Side-chain edits in a minibinder against a DNA-binding protein

The target was a DNA-binding protein, or possibly one domain of it: MTASEDGIERRLAAVADGTADRDAVDRWAGELLRDDAREWDEVSVWALDLLHGIDLRPGPGEPYLHDAEQVRGWLAEYRHRRAQGGGETGQRGSGGGAGRSRRT

The starting design was a 70-residue minibinder: PATFVKRVLEEYKEKTDNEIEKEFIEEVEEKIEDMSDAEAAKYLKEEAEKKGEGVLSKEFVDKIFKKFHP

Structure prediction before any mutation:
Amino acid sequence: MTASEDGIERRLAAVADGTADRDAVDRWAGELLRDDAREWDEVSVWALDLLHGIDLRPGPGEPYLHDAEQVRGWLAEYRHRRAQGGGETGQRGSGGGAGRSRRT
Amino acid sequence: PATFVKRVLEEYKEKTDNEIEKEFIEEVEEKIEDMSDAEAAKYLKEEAEKKGEGVLSKEFVDKIFKKFHP
Repeated sequence: MTASEDGIERRLAAVADGTADRDAVDRWAGELLRDDAREWDEVSVWALDLLHGIDLRPGPGEPYLHDAEQVRGWLAEYRHRRAQGGGETGQRGSGGGAGRSRRT
Repeated sequence: PATFVKRVLEEYKEKTDNEIEKEFIEEVEEKIEDMSDAEAAKYLKEEAEKKGEGVLSKEFVDKIFKKFHP
């Protein structure tokens, strides 16, 4: 696992634990996604897209749009995709959509 | 294309029970189809201001705007 892949996992975990500064995580993910000099594999792009906007709330004083349970689901999916040998190039064919969480 | 703005609006739409919010989001999604995220974030903010805060919170819209217009 690369340093960038570890950085994504650690931030997913810290958000899930409630220990992360979500504003800082959002800025970090947004900067990485805007970095034209970087090439990201599909798993990294998927996870960075989820972390970008992690700071959003539906309204003042309301819980975050994405709660800790949802982020724990993203972390589990991220670990799963990396364990499958998550491609460094985009191979379409694996299931799972970005942003989908366990519901019900 | 407005990938971020579309995704965040869809996630909001899936979680809200407020029909006014859903209808507003659907109208915005239709109009931003061919916009960049910077254009879409600006459009979203302008339309939310025209219709008032009852369609989406100012905090939510302003944070989306600031990600593309710091």

Every structure and binding outcome below was predicted by computation, not measured.

The first variant carried Phe60→Ile in binder helix 4, where the phenylalanine had rested against target Leu56 and Pro58. With this edit in place, predicted binding was weaker than for the starting sequence, which remained the working design. Isoleucine kept Leu56 but lost Pro58, suggesting that the smaller, branched side chain covered this target loop less well.

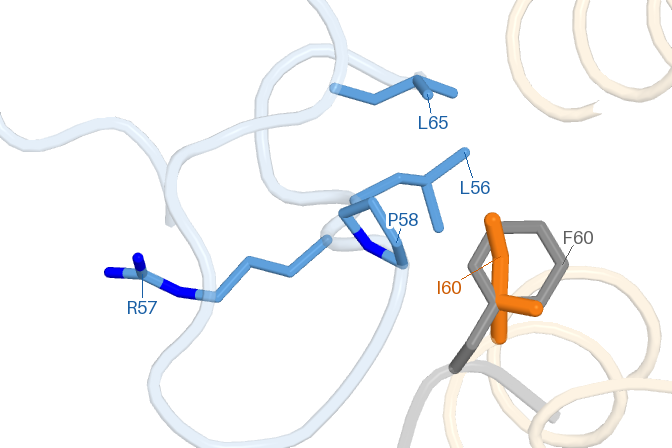
Phe60→Ile beside target Leu56 and Pro58, with the old side chain gray, the new one orange and target residues blue. Dashes in these pictures mark polar contacts in a single prediction; some don't hold up in repeat predictions, and the text doesn't count them.

The next variant paired Lys15→Thr in helix 1 with Lys63→Ser in helix 4. Lys15 had hydrogen-bonded to the target's Gln70 and Leu65 backbone, while Lys63 had touched target Leu56 and formed salt bridges with Asp23 and Asp55. The pair made the binder stick far less tightly in the prediction and was dropped. No reliable bound arrangement emerged. Removing a positive charge beside the aspartates may have hurt, but neither edit was tested alone.

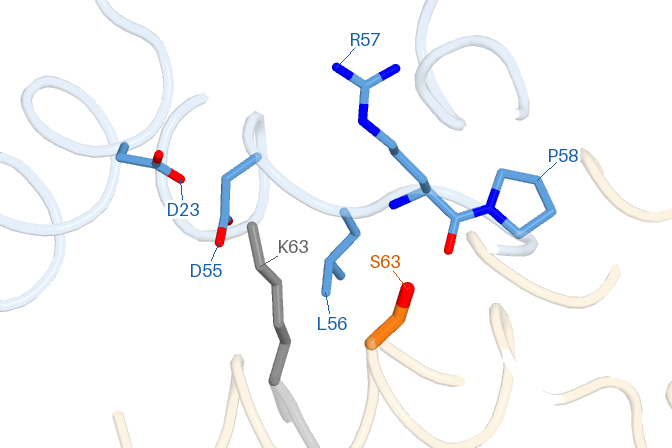
Lys63→Ser near target Asp23, Asp55 and Leu56, overlaid on the earlier pose.

Glu30→Lys reversed a charge in helix 2, at a position with no steady target contact. The binder bearing it was predicted to stick about as well as the working design, and the edit was not kept. Lysine found no lasting partner either, probably because the position lay away from the interface.

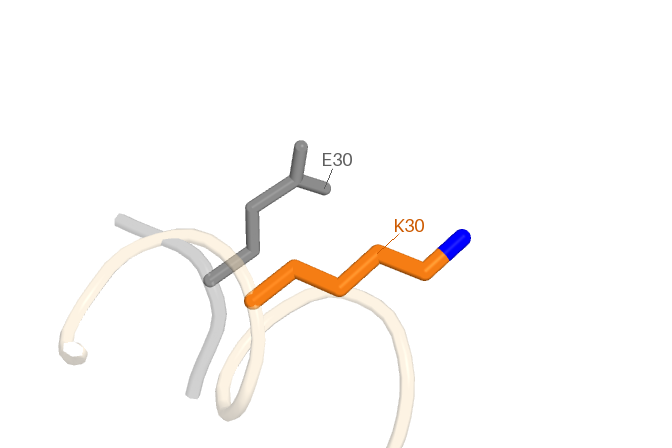
Glu30→Lys, with no target residue close enough to draw.

Lys67→Phe replaced a helix 4 lysine that had touched target Leu56 and formed salt bridges with Asp26 and Asp55. With phenylalanine in place, modelled binding was far weaker, so lysine stayed. The ring lay against target Asp26, His52, Gly53 and Leu56, but the salt bridges vanished, as did that between binder Lys63 and target Asp23. Nonpolar contact apparently could not replace charge pairing at this acidic patch.

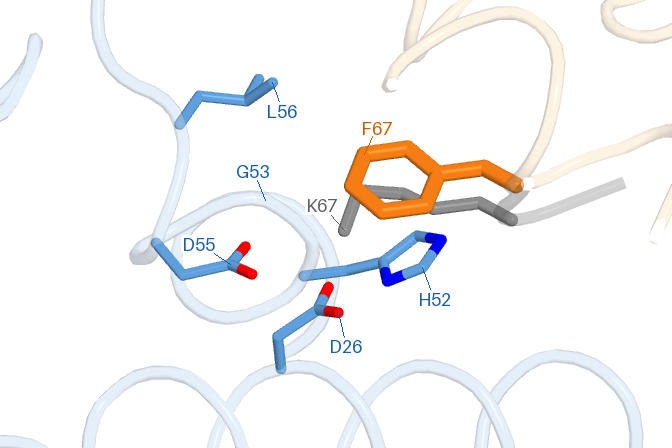
Lys67→Phe among target Asp26, His52, Asp55 and Leu56.

Glu11→Thr and Lys15→Asn came together in helix 1. Glu11 had leaned on and hydrogen-bonded to target His66, and Lys15 had reached target Leu65 and Gln70. Put simply, the edits were predicted to loosen the binder's hold greatly, and both were discarded. The binder could not be placed with confidence, perhaps because the shorter side chains fell short of their partners.

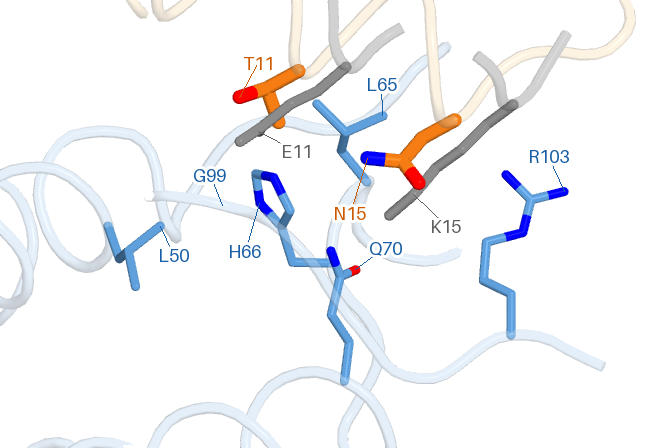
Glu11→Thr and Lys15→Asn near target Leu65, His66 and Gln70, overlaid on the earlier pose.

Lys15→Tyr alone changed the residue that had hydrogen-bonded to target Leu65 and Gln70. This binder was expected to stick about as well as the working design, which stayed unchanged. Tyrosine settled against target Pro58 and Leu65 and hydrogen-bonded to Glu62, seemingly an even trade for the lysine's contacts.

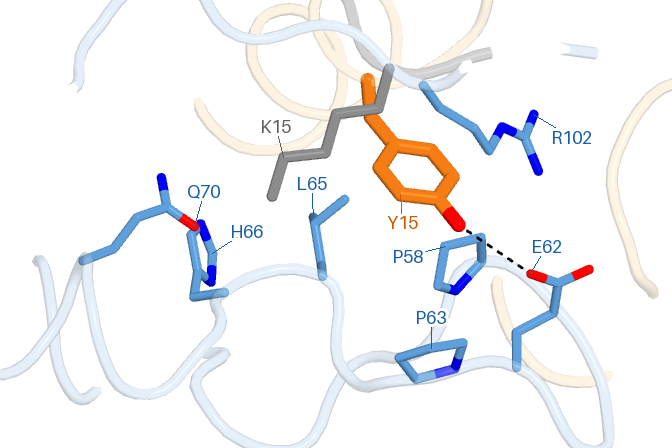
Lys15→Tyr beside target Pro58, Glu62 and Leu65.

Glu14→Lys in helix 1 and Phe65→Tyr in helix 4 altered residues with no persistent target partner. With both in place, computed binding was about the same, and neither was retained. The new side chains also made no steady contact, which probably explained the tolerance.

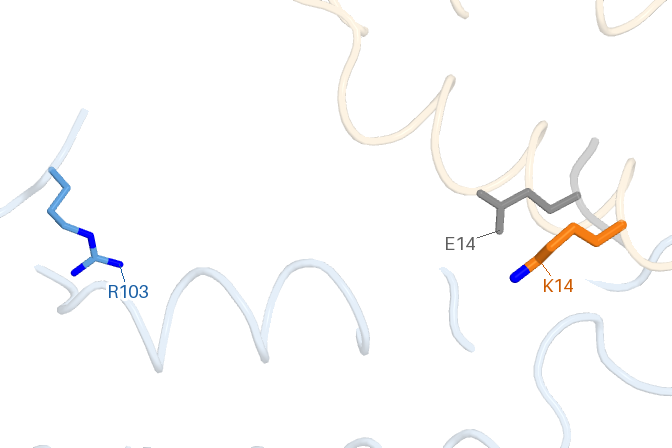
Glu14→Lys near target Arg103.

Glu14→Ser was then combined with Glu59→Tyr in helix 4. Glu14 had lacked a steady partner, and Glu59 had only grazed target Arg57, Gly59 and Pro60. The combination made the binder stick less tightly in the prediction and was set aside. Tyrosine lay more fully against those loop residues, while serine stayed unengaged. The added contacts did not explain the decline.

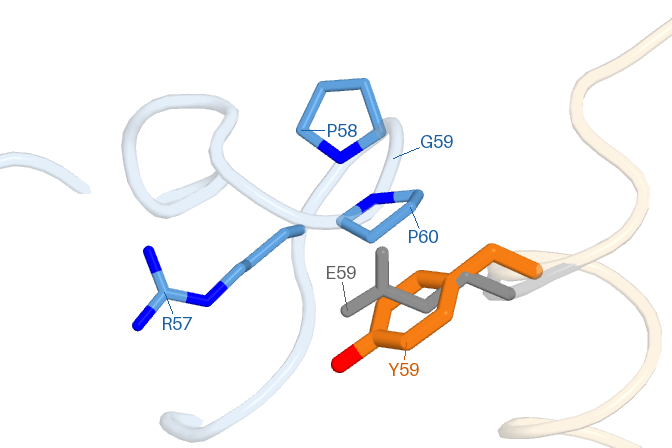
Glu59→Tyr beside target Arg57, Gly59 and Pro60.

Lys45→Phe, at a helix 3 position without steady target contact, accompanied Glu59→Asp, which shortened the side chain skimming the target loop. The binder bearing them was predicted to stick worse than the working design, so neither was kept. Asp59 met target Pro60, and Phe45 found no partner. Elsewhere, binder Lys15 lost its hydrogen bond to target Leu65, Phe60 its contact with Pro58, and Lys63 its bridge to Asp23. These scattered losses may have accounted for the result.

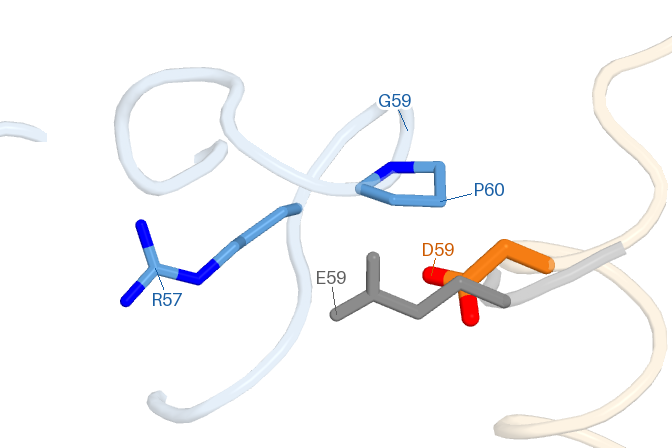
Glu59→Asp near target Arg57, Gly59 and Pro60.

Val8→Tyr enlarged a helix 1 residue that had touched only target Leu56. With tyrosine in place, predicted binding was stronger, and this variant became the working design. Tyr8 kept Leu56, extended over target His52 and Gly53, and hydrogen-bonded to the His52 backbone. Glycine has no side chain to obstruct a ring, so this loop probably suited a residue offering both a broad face and a hydroxyl. Nearby contacts also rearranged, with binder Tyr12 gaining a hydrogen bond to the target's Pro58 backbone.

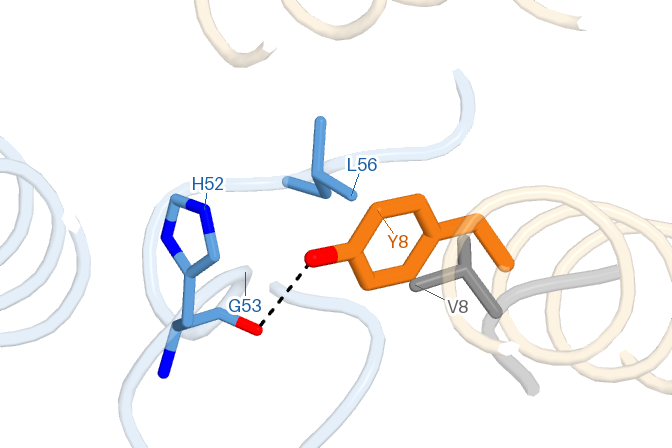
Val8→Tyr beside target His52, Gly53 and Leu56.

Phe4→Trp and Glu11→Gln followed, both in helix 1. Phe4 had lain against target Leu33, Asp49 and His52, and Glu11 had hydrogen-bonded to target His66. Put simply, the pair made the modelled binder stick far less tightly, and it was dropped. Both new residues kept those partners, and Trp4 added a hydrogen bond to Asp49. However, binder Arg7 lost its hydrogen bond to target His52, and Tyr8 its packing there. The larger ring may have disturbed its neighbours, though the lost charge at position 11 could also have mattered.

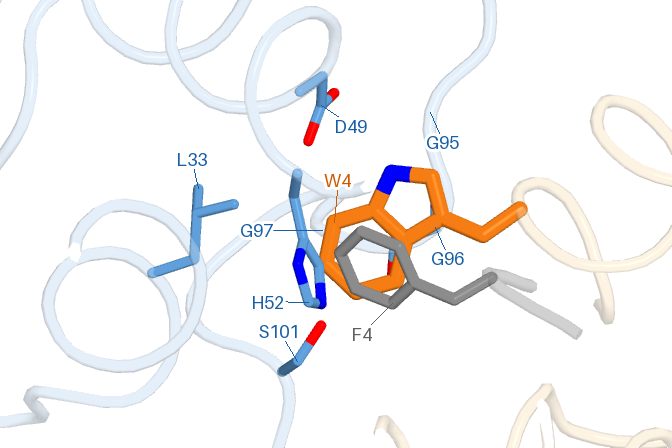
Phe4→Trp near target Leu33, Asp49 and His52.

Glu59→Lys reversed the charge of the residue lightly brushing target Arg57, Gly59 and Pro60. The binder bearing it was predicted to stick far worse than the working design, so glutamate stayed. No dependable pose was found. Repulsion from target Arg57 was a plausible but unconfirmed cause.

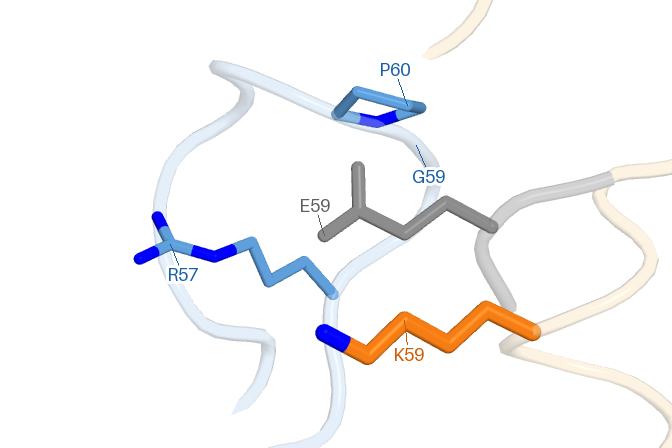
Glu59→Lys near target Arg57, Gly59 and Pro60.

Lys15→Val replaced a lysine that by now only rested against target Leu65. With valine in place, computed binding was stronger, and the edit joined the working design. Valine made just glancing contact with target Pro58 and Leu65, so the contacts offered little explanation. A compact, uncharged side chain may have been easier to accommodate beside these nonpolar residues.

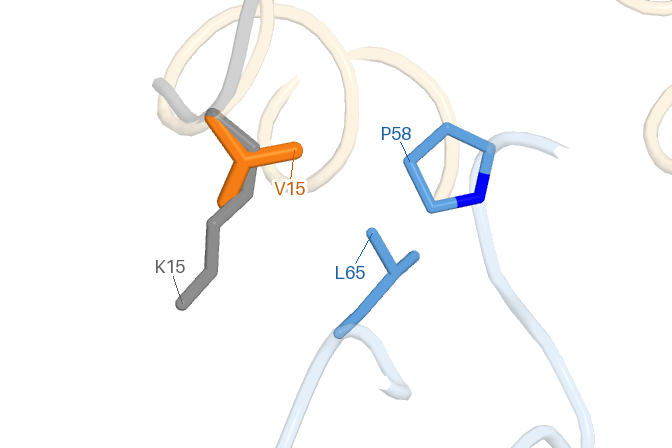
Lys15→Val beside target Pro58 and Leu65.

Glu59→Tyr returned, now with Phe68→Met, also in helix 4. In the working design, Glu59 had touched target Pro60, and Phe68 had scarcely reached target His52. Together the edits were predicted to tighten the binder's hold, and both were carried forward. Tyr59 covered target Gly59 and Pro60, while Met68 remained marginal. Binder Phe60 gained target Leu65 and binder Pro70 gained Arg34, although Lys63 and Ile64 left target Leu56. Aromatic rings often sit well against proline, but Tyr59 had also appeared in a variant with weaker predicted binding, so the gain may have depended on Met68 or the earlier edits.

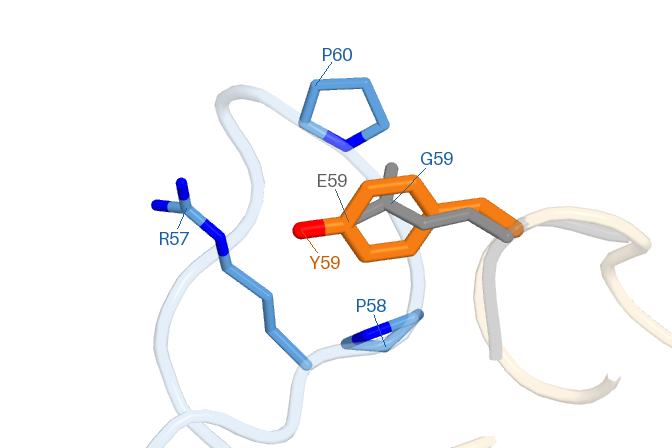
Glu59→Tyr beside target Gly59 and Pro60, with the old binder overlaid on the new pose.

Tyr12→Glu in helix 1 and Tyr59→Gln removed rings that had contacted the target at Pro58 and at Gly59 and Pro60, respectively. The resulting binder was expected to stick far worse than the working design and was discarded. It had no convincing placement on the target. Flexible polar side chains probably matched this proline-containing loop poorly, though each edit's share was unknown.

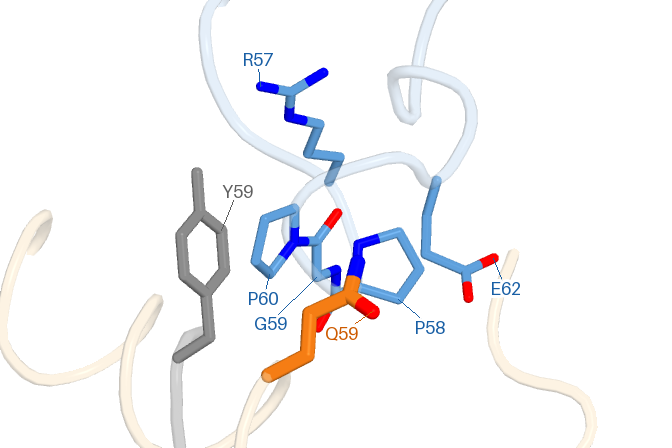
Tyr59→Gln near target Pro58, Gly59 and Pro60, overlaid on the earlier pose.

Phe4→Ala came with Lys67→Gln. Phe4 had touched target Asp49 and His52, while Lys67 had bridged to target Asp26 and Asp55 and lain along His52, Gly53 and Leu56. With these edits in place, predicted binding was far weaker, and neither was kept. The binder shifted, Ala4 had no steady contact, and Gln67 retained only His52. The lost charge, the lost ring or both could have been responsible.

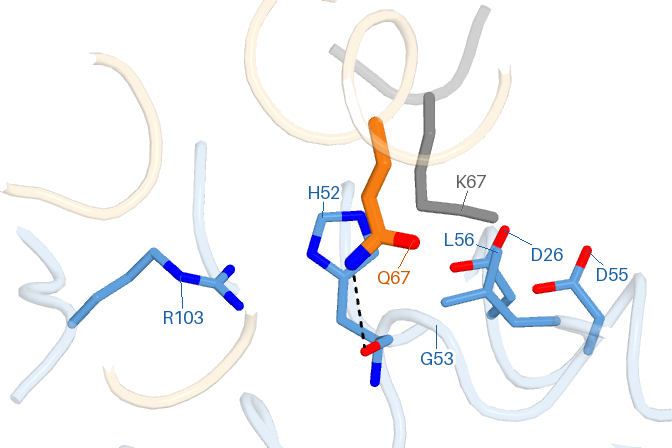
Lys67→Gln among target Asp26, His52, Asp55 and Leu56.

Arg7→His changed a helix 1 residue that had hydrogen-bonded to the backbone of target Asp49 and His52. Put simply, histidine made the binder stick less tightly in the prediction, so arginine stayed. His7 bonded to target His66 instead, the pose moved, and binder Tyr8 and Glu11 lost their hydrogen bonds. Histidine probably lacked the reach and multiple donors that let arginine engage that backbone.

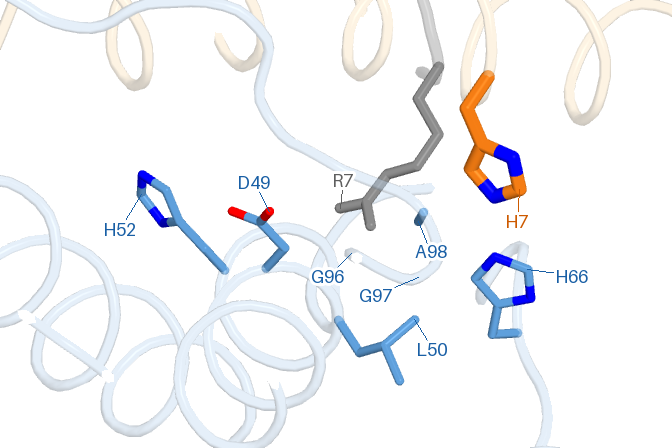
Arg7→His near target Asp49, His52 and His66.

The best design overall carried Val8→Tyr, Lys15→Val, Glu59→Tyr and Phe68→Met, and was predicted to bind far better than the start, with a confidently modelled interface: PATFVKRYLEEYKEVTDNEIEKEFIEEVEEKIEDMSDAEAAKYLKEEAEKKGEGVLSKYFVDKIFKKMHP

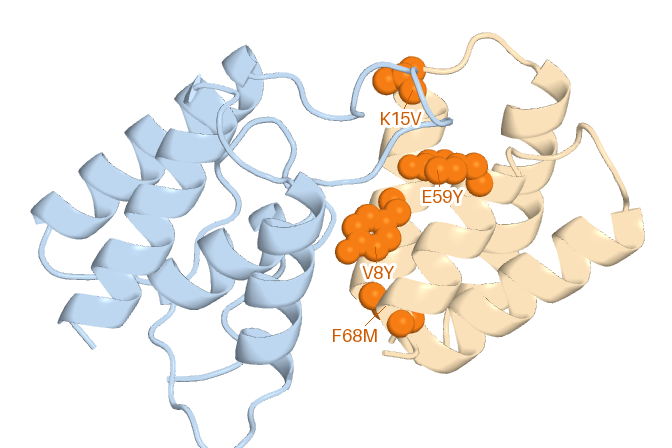
The final complex, with the target pale blue, the binder pale orange and side chains that differ from the start as orange spheres.

The predictions favored a binder that used helices 1 and 4 to engage the target's loops and neighbouring aspartates. In helix 1, that meant tyrosine at position 8 to cover target His52, Gly53 and Leu56, and arginine at 7 for backbone hydrogen bonds. Binder Phe4, Glu11 and Tyr12 met target His52, His66 and Pro58, respectively, although they were only ever edited in pairs. Position 15 favored a small nonpolar residue near target Leu65.

In helix 4, the predictions favored phenylalanine at 60 against target Leu56, and lysines at 67 and, less certainly, 63 facing target Asp23, Asp26 and Asp55. Tyrosine at 59, over target Gly59 and Pro60, was favored in the company of Met68. The changes to avoid were removing those lysines' charges, placing lysine at 59, shortening Arg7, and replacing both Tyr12 and Tyr59 with flexible polar residues. Edits confined to positions outside the interface made little predicted difference.